The starting design is a 92-residue helical minibinder directed at GreA, a bacterial transcription elongation factor.

Target sequence: MTNQTVYLTPEGQQGLEEQLSQLMIQRREITKRIQEEREFGAFAEGGDFDEAKNELAFVEGRIRSIQQQLRNAVVVKEHTTRMVGLGSHVVVKRSDGSEGTYTIVGSPEANPREGRISNESPIGHALVGKGVGDEVSVEVPAGTLSLTVLEIT

Starting binder: MPSREEFREELEDLLEDNVLDYYFMGPKELHFELFMIILRLIRILRKYGRREDAREIREKYFDYYKLKAMSEGELYELYREFYRIMKDLIAE

The predicted pose of the binder on its target:
Amino acid sequence: MTNQTVYLTPEGQQGLEEQLSQLMIQRREITKRIQEEREFGAFAEGGDFDEAKNELAFVEGRIRSIQQQLRNAVVVKEHTTRMVGLGSHVVVKRSDGSEGTYTIVGSPEANPREGRISNESPIGHALVGKGVGDEVSVEVPAGTLSLTVLEIT
Amino acid sequence: MPSREEFREELEDLLEDNVLDYYFMGPKELHFELFMIILRLIRILRKYGRREDAREIREKYFDYYKLKAMSEGELYELYREFYRIMKDLIAE
């Protein structure tokens, strides 16, 4: 994934930079714990040590991924309101009648709890290219998720 | 020992994250998010005295490089598996 263009909002780029800073702190902390185990046997039996090594691999992998994404980033500041695309703010009506608001973003900046959904996710991919009034249905483990596009800004 | 209600609440929060990741995250980042779900489940199980369950989850699932190597379909199936695991724990 080393040379793919990554499309980000300005907020997404800033978020990745902040996440990278936090991960570098975590890497230092985990590395210190692993070194203490090698010197003093501070961990309980091998399971805790293996767990720390897995965490370090994860953190280092995430750091490399974010650095690559930032190097390949194209910041998208403008988008059409004619159809759903990267950067769109989409108001949908769910099958239960409630409304939801999503921002369509690149995968690195997705944060579902804050309403930012990936254009490559099951729901995001189904929404991209849709216009106001269109309905989206996605088959998922919990059943069929249906959304109707109410507004695109 | 922390309360059963607190245990259920933490599992329900993690279950919500599992569902949200499944629907709204792209496949390219999914192995990172799934690794965090697995780690959080292990930590919750340990915190609430479920040491055997935590060990089983760790031994079976907690392997970053295995997750990194999984296909999109394999990652989504693992999300479904963890959905069921957490639902079963909540129902106890």
């Amino acid at each position: 994934m080393t040379n793919q263009t990554v499309y980000l909002t300005p907020e997404g780029q800033q978020g990745l930079e902040e996440q990278l800073s936090q991960l570098m702190i975590q890497r230092r902390e985990i590395t210190k714990r692993i070194q203490e185990e090698r010197e003093f046997g501070a961990f309980a039996e091998g399971g805790d040590f293996d767990e720390a090594k897995n965490e370090l691999a994860f953190v280092e992998g995430r750091i490399r991924s974010i650095q690559q994404q930032l190097r390949n980033a194209v910041v998208v500041k403008e988008h059409t309101t004619r159809m759903v695309g990267l950067g769109s703010h989409v108001v949908v009506k769910r099958s239960d009648g409630s409304e939801g608001t999503y921002t369509i973003v690149g995968s690195p900046e997705a944060n579902p709890r804050e309403g930012r959904i990936s254009n490559e996710s099951p729901i995001g991919h189904a929404l991209v290219g849709k216009g106001v009034g269109d309905e989206v249905s996605v088959e998922v483990p919990a059943g069929t998720l249906s959304l109707t596009v109410l507004e695109i800004t | 020992m922390p309360s059963r209600e607190e245990f259920r609440e933490e599992l329900e929060d993690l279950l919500e994250d599992n569902v949200l990741d499944y629907y709204f995250m792209g496949p390219k980042e999914l192995h990172f998010e799934l690794f965090m779900i697995i780690l959080r489940l292990i930590r919750i199980l340990r915190k609430y005295g479920r040491r055997e369950d935590a060990r089983e989850i760790r031994e079976k699932y907690f392997d970053y490089y295995k997750l990194k190597a999984m296909s999109e379909g394999e990652l989504y199936e693992l999300y479904r598996e963890f959905y069921r695991i957490m639902k079963d724990l909540i129902a106890e």

All structures and effects described here are computed, not measured, and real binding may differ.

The binder spans two surfaces. Its first helix sets acidic side chains against target R113 and tucks F24 into a hydrophobic pocket. Its second helix, together with binder F62, Y64 and Y65, lies along the target helix that runs through E51, E55 and F58. Each candidate is made from the incumbent, the best design so far, and compared with it.

## Candidate 1: F24->L

Binder F24 sits among target Y102, P112, I117 and I123, while its backbone hydrogen-bonds to target S118 and S121. With leucine here, the design is far less likely to bind, by the model. No reliable bound arrangement emerges. Leucine is hydrophobic too, but probably cannot fill the pocket as the flat ring does.

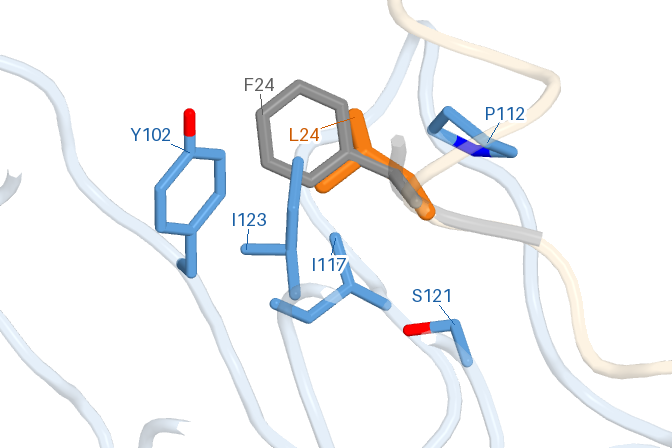
F24->L, with the old side chain in gray, the new in orange, and target Y102, P112, I117, S121 and I123 in blue. Dashes in these pictures mark polar contacts in a single prediction; a bond that most other predictions lack is treated as absent in the text.

## Candidate 2: F24->W + Y64->L

The same pocket receives tryptophan, and leucine replaces binder Y64, which rests on target A57 and F58. The calculation strongly disfavors the pair and cannot place the binder with confidence. Tryptophan may be too large for the pocket, although losing the tyrosine could also be responsible.

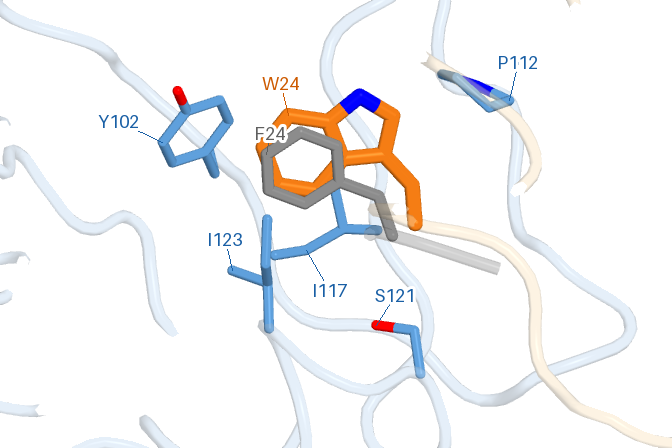
F24->W among target Y102, P112, I117, S121 and I123.

## Candidate 3: M25->V

Binder M25, in the loop after the first helix, touches target A110 and P112. Valine is predicted to boost binding, and this candidate becomes the incumbent. Only the P112 contact remains, so the contacts do not explain the gain. A short, branched side chain may have less freedom to lose on binding than flexible methionine.

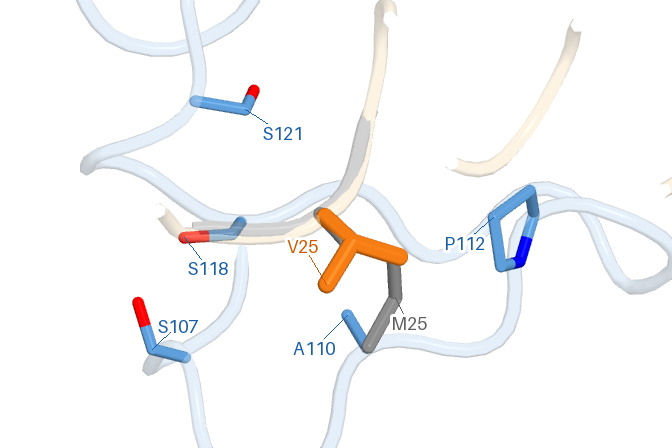
M25->V near target S107, A110 and P112.

## Candidate 4: F32->W + Y65->L

In the binder's second helix, F32 lies against target F58, G61, R62 and S65; in its fourth, Y65 touches target A57. The double mutant is expected to be a much weaker binder. Tryptophan loses S65, and leucine makes no lasting contact. Glycine leaves a shallow hollow on a helix, and the one at target G61 may suit phenylalanine better, but either mutation could cause the decline.

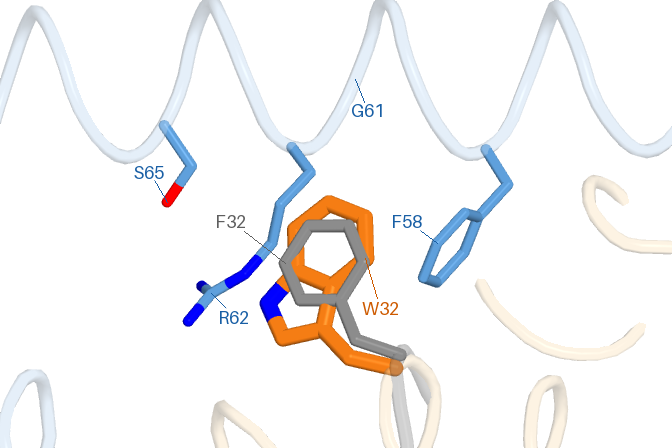
F32->W against target F58, G61, R62 and S65.

## Candidate 5: Y22->M + F62->S

Binder Y22 leans on target P141, and the binder's loop residue F62 covers target E51, N54 and E55. Replacing both rings is predicted to diminish binding. Methionine only grazes target P122, and serine keeps just the backbone hydrogen bond to N54. Despite new contacts with target prolines, binder D13 also lets go of target R113. Lost aromatic surface is a plausible cause.

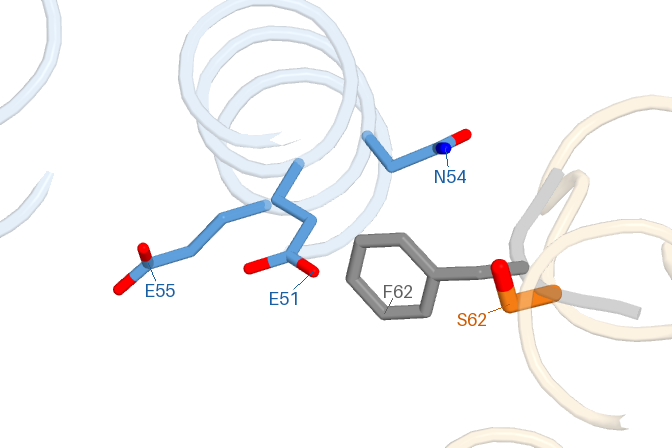
F62->S beside target E51, N54 and E55.

## Candidate 6: D17->E + F32->H

Binder D17 forms a salt bridge with target R113, while binder F32 occupies the hollow at target G61. By the model, this candidate is less likely to bind. Glutamate preserves the salt bridge, but histidine retains only target F58 and R62. The smaller, more polar ring is the likelier cause, though it is not tested alone.

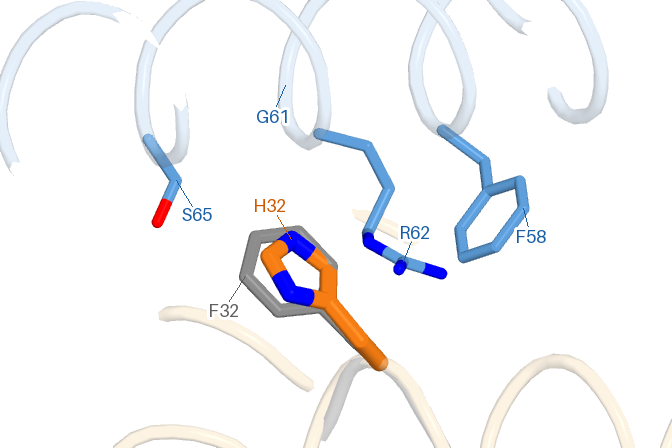
F32->H with target F58, G61, R62 and S65.

## Candidate 7: R80->Y

R80, in the binder's fifth helix, rests against target P141. Tyrosine leaves predicted binding about the same, so the incumbent stays. The ring meets the same proline, suggesting that it and the hydrocarbon stem of arginine serve similarly here.

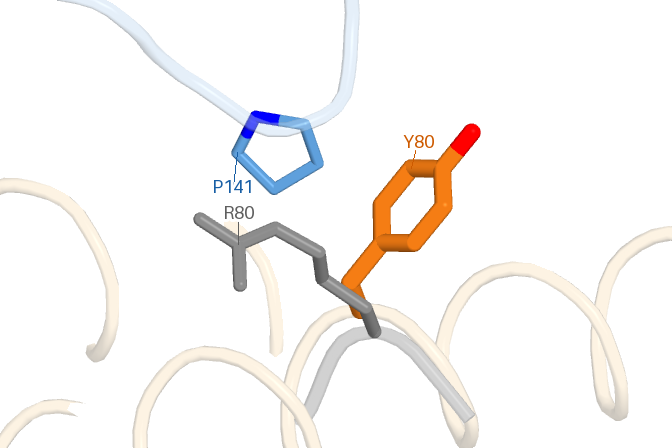
R80->Y next to target P141.

## Candidate 8: F24->E

A charged side chain replaces binder F24 in the pocket lined by target Y102, P112, I117 and I123. The mutation is disfavored by the calculation. Glutamate keeps P112, I117 and the backbone bond to target S118, but loses Y102, I123 and the bond to target S121. Taken with the leucine and tryptophan results, this suggests a pocket matched to both the shape and the nonpolar character of phenylalanine.

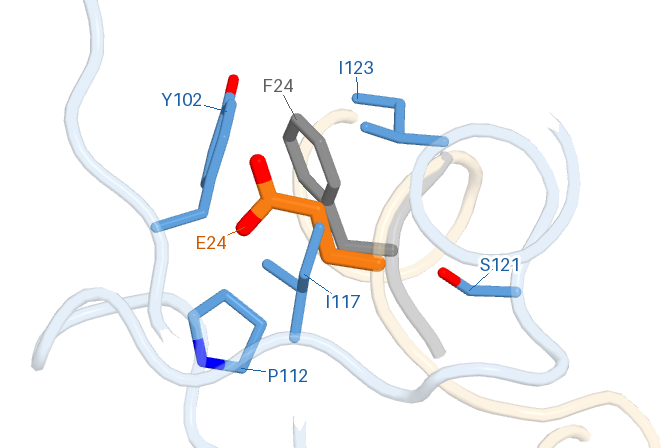
F24->E among target Y102, P112, I117, S121 and I123.

## Candidate 9: F62->L

Binder F62, which spans target E51, N54 and E55, now changes alone. Leucine is predicted to diminish binding sharply. It touches only E51, and the backbone bond to N54 disappears. Farther away, binder F32 slips off target G61 and S65, and binder E29 loses its hydrogen bond to target Q69. The ring at position 62 may therefore help seat the binder along the whole target helix.

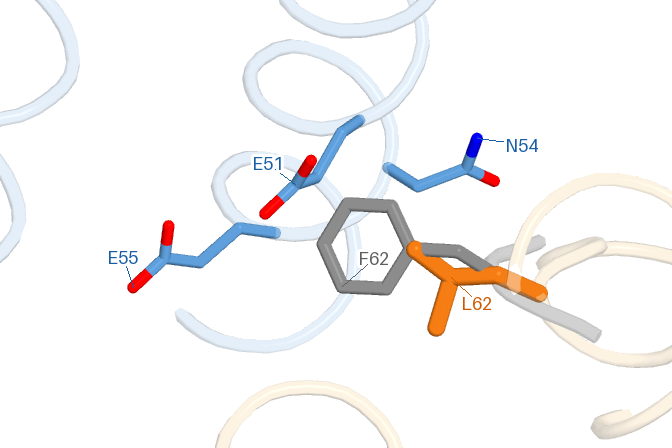
F62->L beside target E51, N54 and E55.

## Candidate 10: Y23->A

Binder Y23 lays its ring on target I123 and V140, and its backbone hydrogen-bonds to target S121 and I123. The alanine variant is expected to be a stronger binder and becomes the incumbent, retaining M25->V. The backbone bonds survive, binder V19 now reaches target V140 and A142, and binder F24 adds target L145. Removing the bulky ring apparently lets its neighbors settle closer.

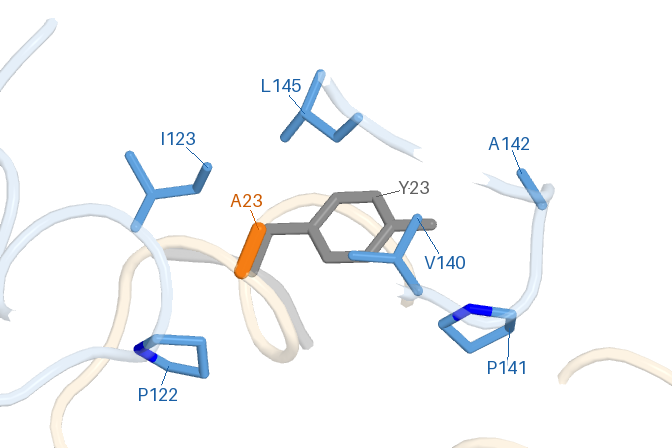
Y23->A near target I123, V140, A142 and L145.

## Candidate 11: S3->T + R58->K

Binder S3 has no stable partner on the target, whereas binder R58 forms a salt bridge with target E51 and hydrogen-bonds to the backbone of target G46. The calculation is essentially indifferent to the pair, and neither mutation is kept. Threonine stays free, and lysine holds the salt bridge without the G46 bond, which suggests that this bond contributes little.

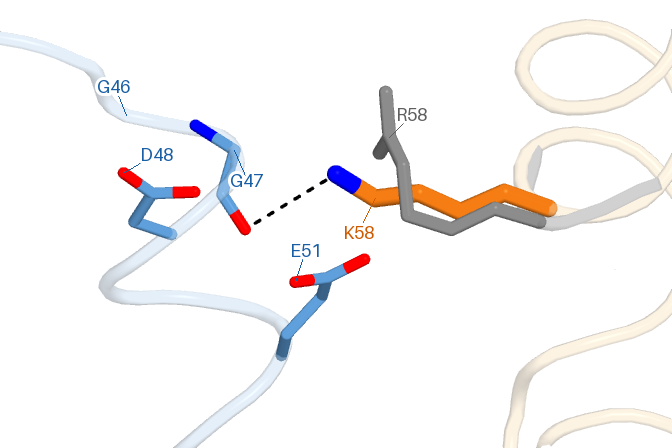
R58->K near target G46, G47, D48 and E51.

## Candidate 12: N18->V + R80->Y

Both binder positions border target P141: N18 brushes it and R80 rests on it. The candidate is about as likely to bind as the incumbent, by the model, and is set aside. Valine makes no persistent contact, while tyrosine keeps P141, touches target V140 and hydrogen-bonds to its backbone. Binder K68 also comes near target R64, and their repulsion may offset any gain.

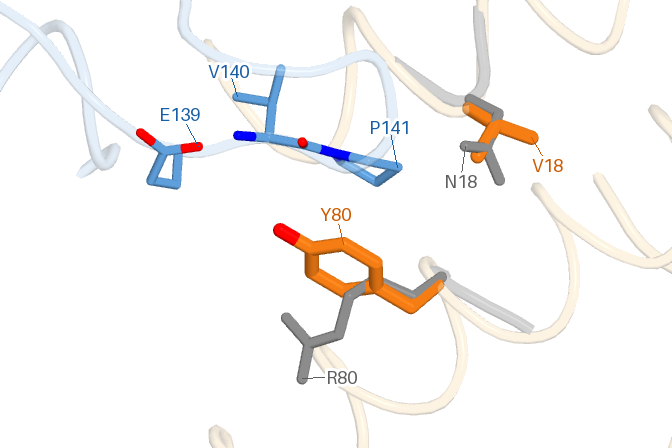
N18->V + R80->Y around target E139, V140 and P141.

## Candidate 13: D21->E + R58->F

Binder D21 makes glancing contact with target P112, and binder R58 pairs with target E51. This combination is expected to be a weaker binder. Glutamate finds no steady partner, and phenylalanine lies against target D50 and E51 with no charge to complement them. Binder F62 also loses its bond to target N54. Since lysine is tolerated at position 58, the missing positive charge is a reasonable suspect.

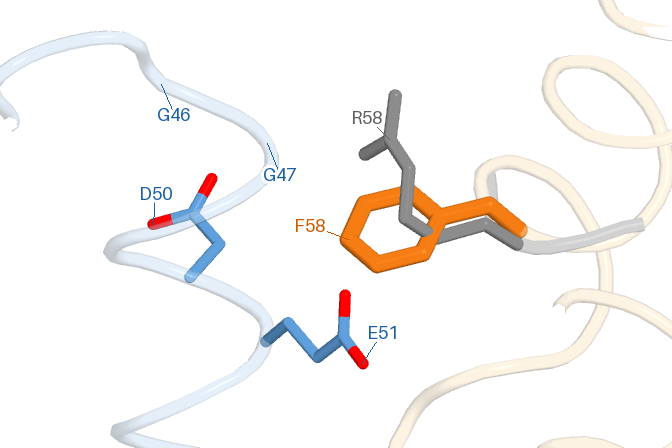
R58->F near target G46, G47, D50 and E51.

## Candidate 14: Y22->F + V25->K

Binder Y22 contacts target V140 and P141, and binder V25 sits on target P112. The pair is heavily disfavored by the calculation. Both new side chains keep those partners, so local contacts explain little. Elsewhere, binder V19, E29 and F62 lose interactions with target V140, S107 and N54, respectively. Lysine beside the hydrophobic pocket may shift the binder, but a role for the missing hydroxyl cannot be excluded.

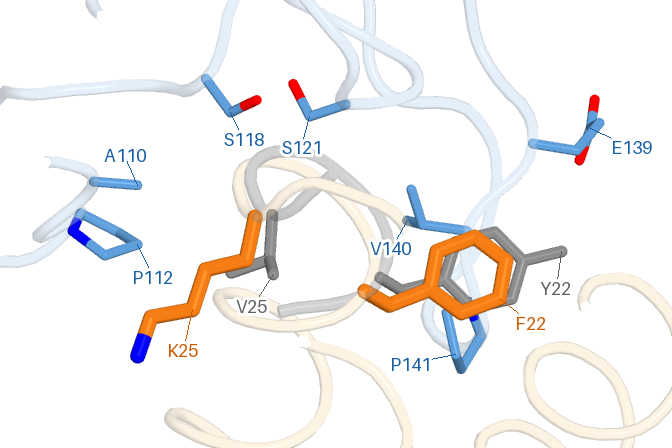
Y22->F + V25->K with target A110, P112, V140 and P141.

## Candidate 15: L39->R + D88->A

L39, in the binder's second helix, scarcely reaches target E55, and D88, in its fifth, has no regular target contact. Together the mutations are predicted to boost binding, and both are kept. Arginine lies along E55 and forms a salt bridge with it, while alanine stays out of the interface. Binder F62 loses side-chain contact with target E51 and N54 but keeps its backbone bond. The new charge pair is the likeliest source of the gain, although no candidate isolates it.

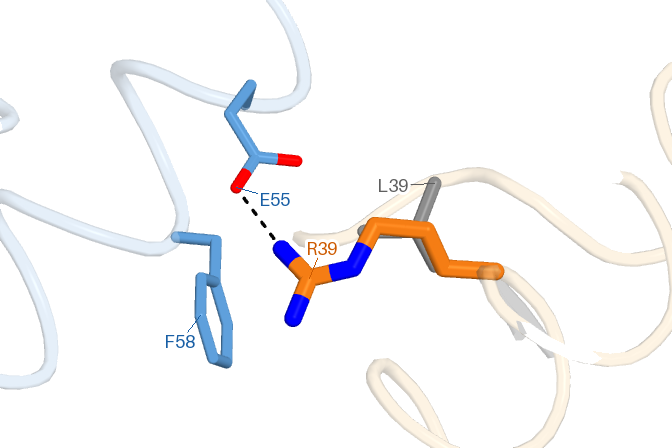
L39->R beside target E55 and F58.

## The final design

The best design overall is candidate 15, which carries Y23->A + M25->V + L39->R + D88->A. By the model, it is far more likely to bind than the starting design, and its interface is predicted with confidence.

Final binder: MPSREEFREELEDLLEDNVLDYAFVGPKELHFELFMIIRRLIRILRKYGRREDAREIREKYFDYYKLKAMSEGELYELYREFYRIMKALIAE

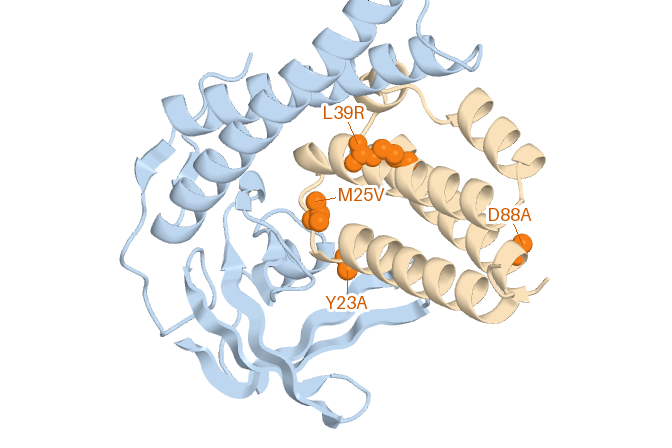
The final complex, with the target in pale blue, the binder in pale orange, and the side chains that differ from the start as orange spheres.

At GreA's hydrophobic pocket, the predictions favor phenylalanine at binder position 24, flanked by small residues, alanine at 23 and valine at 25, with backbone hydrogen bonds to target S118, S121 and I123. Nearby, the best design retains acidic side chains at binder 13, 16 and 17 around target R113, and tyrosine at 22 against target V140 and P141.

Along the target helix, the predictions favor phenylalanine at binder 62 and, on the evidence of paired mutations, phenylalanine at 32 and positive charges at 39 and 58, facing target E55 and E51. Binder position 80 accepts arginine or tyrosine. The calculation argues against leucine or glutamate at 24 and leucine at 62 and, less certainly, against resizing the rings at 24 and 32, placing lysine at 25, or removing the charge at 58.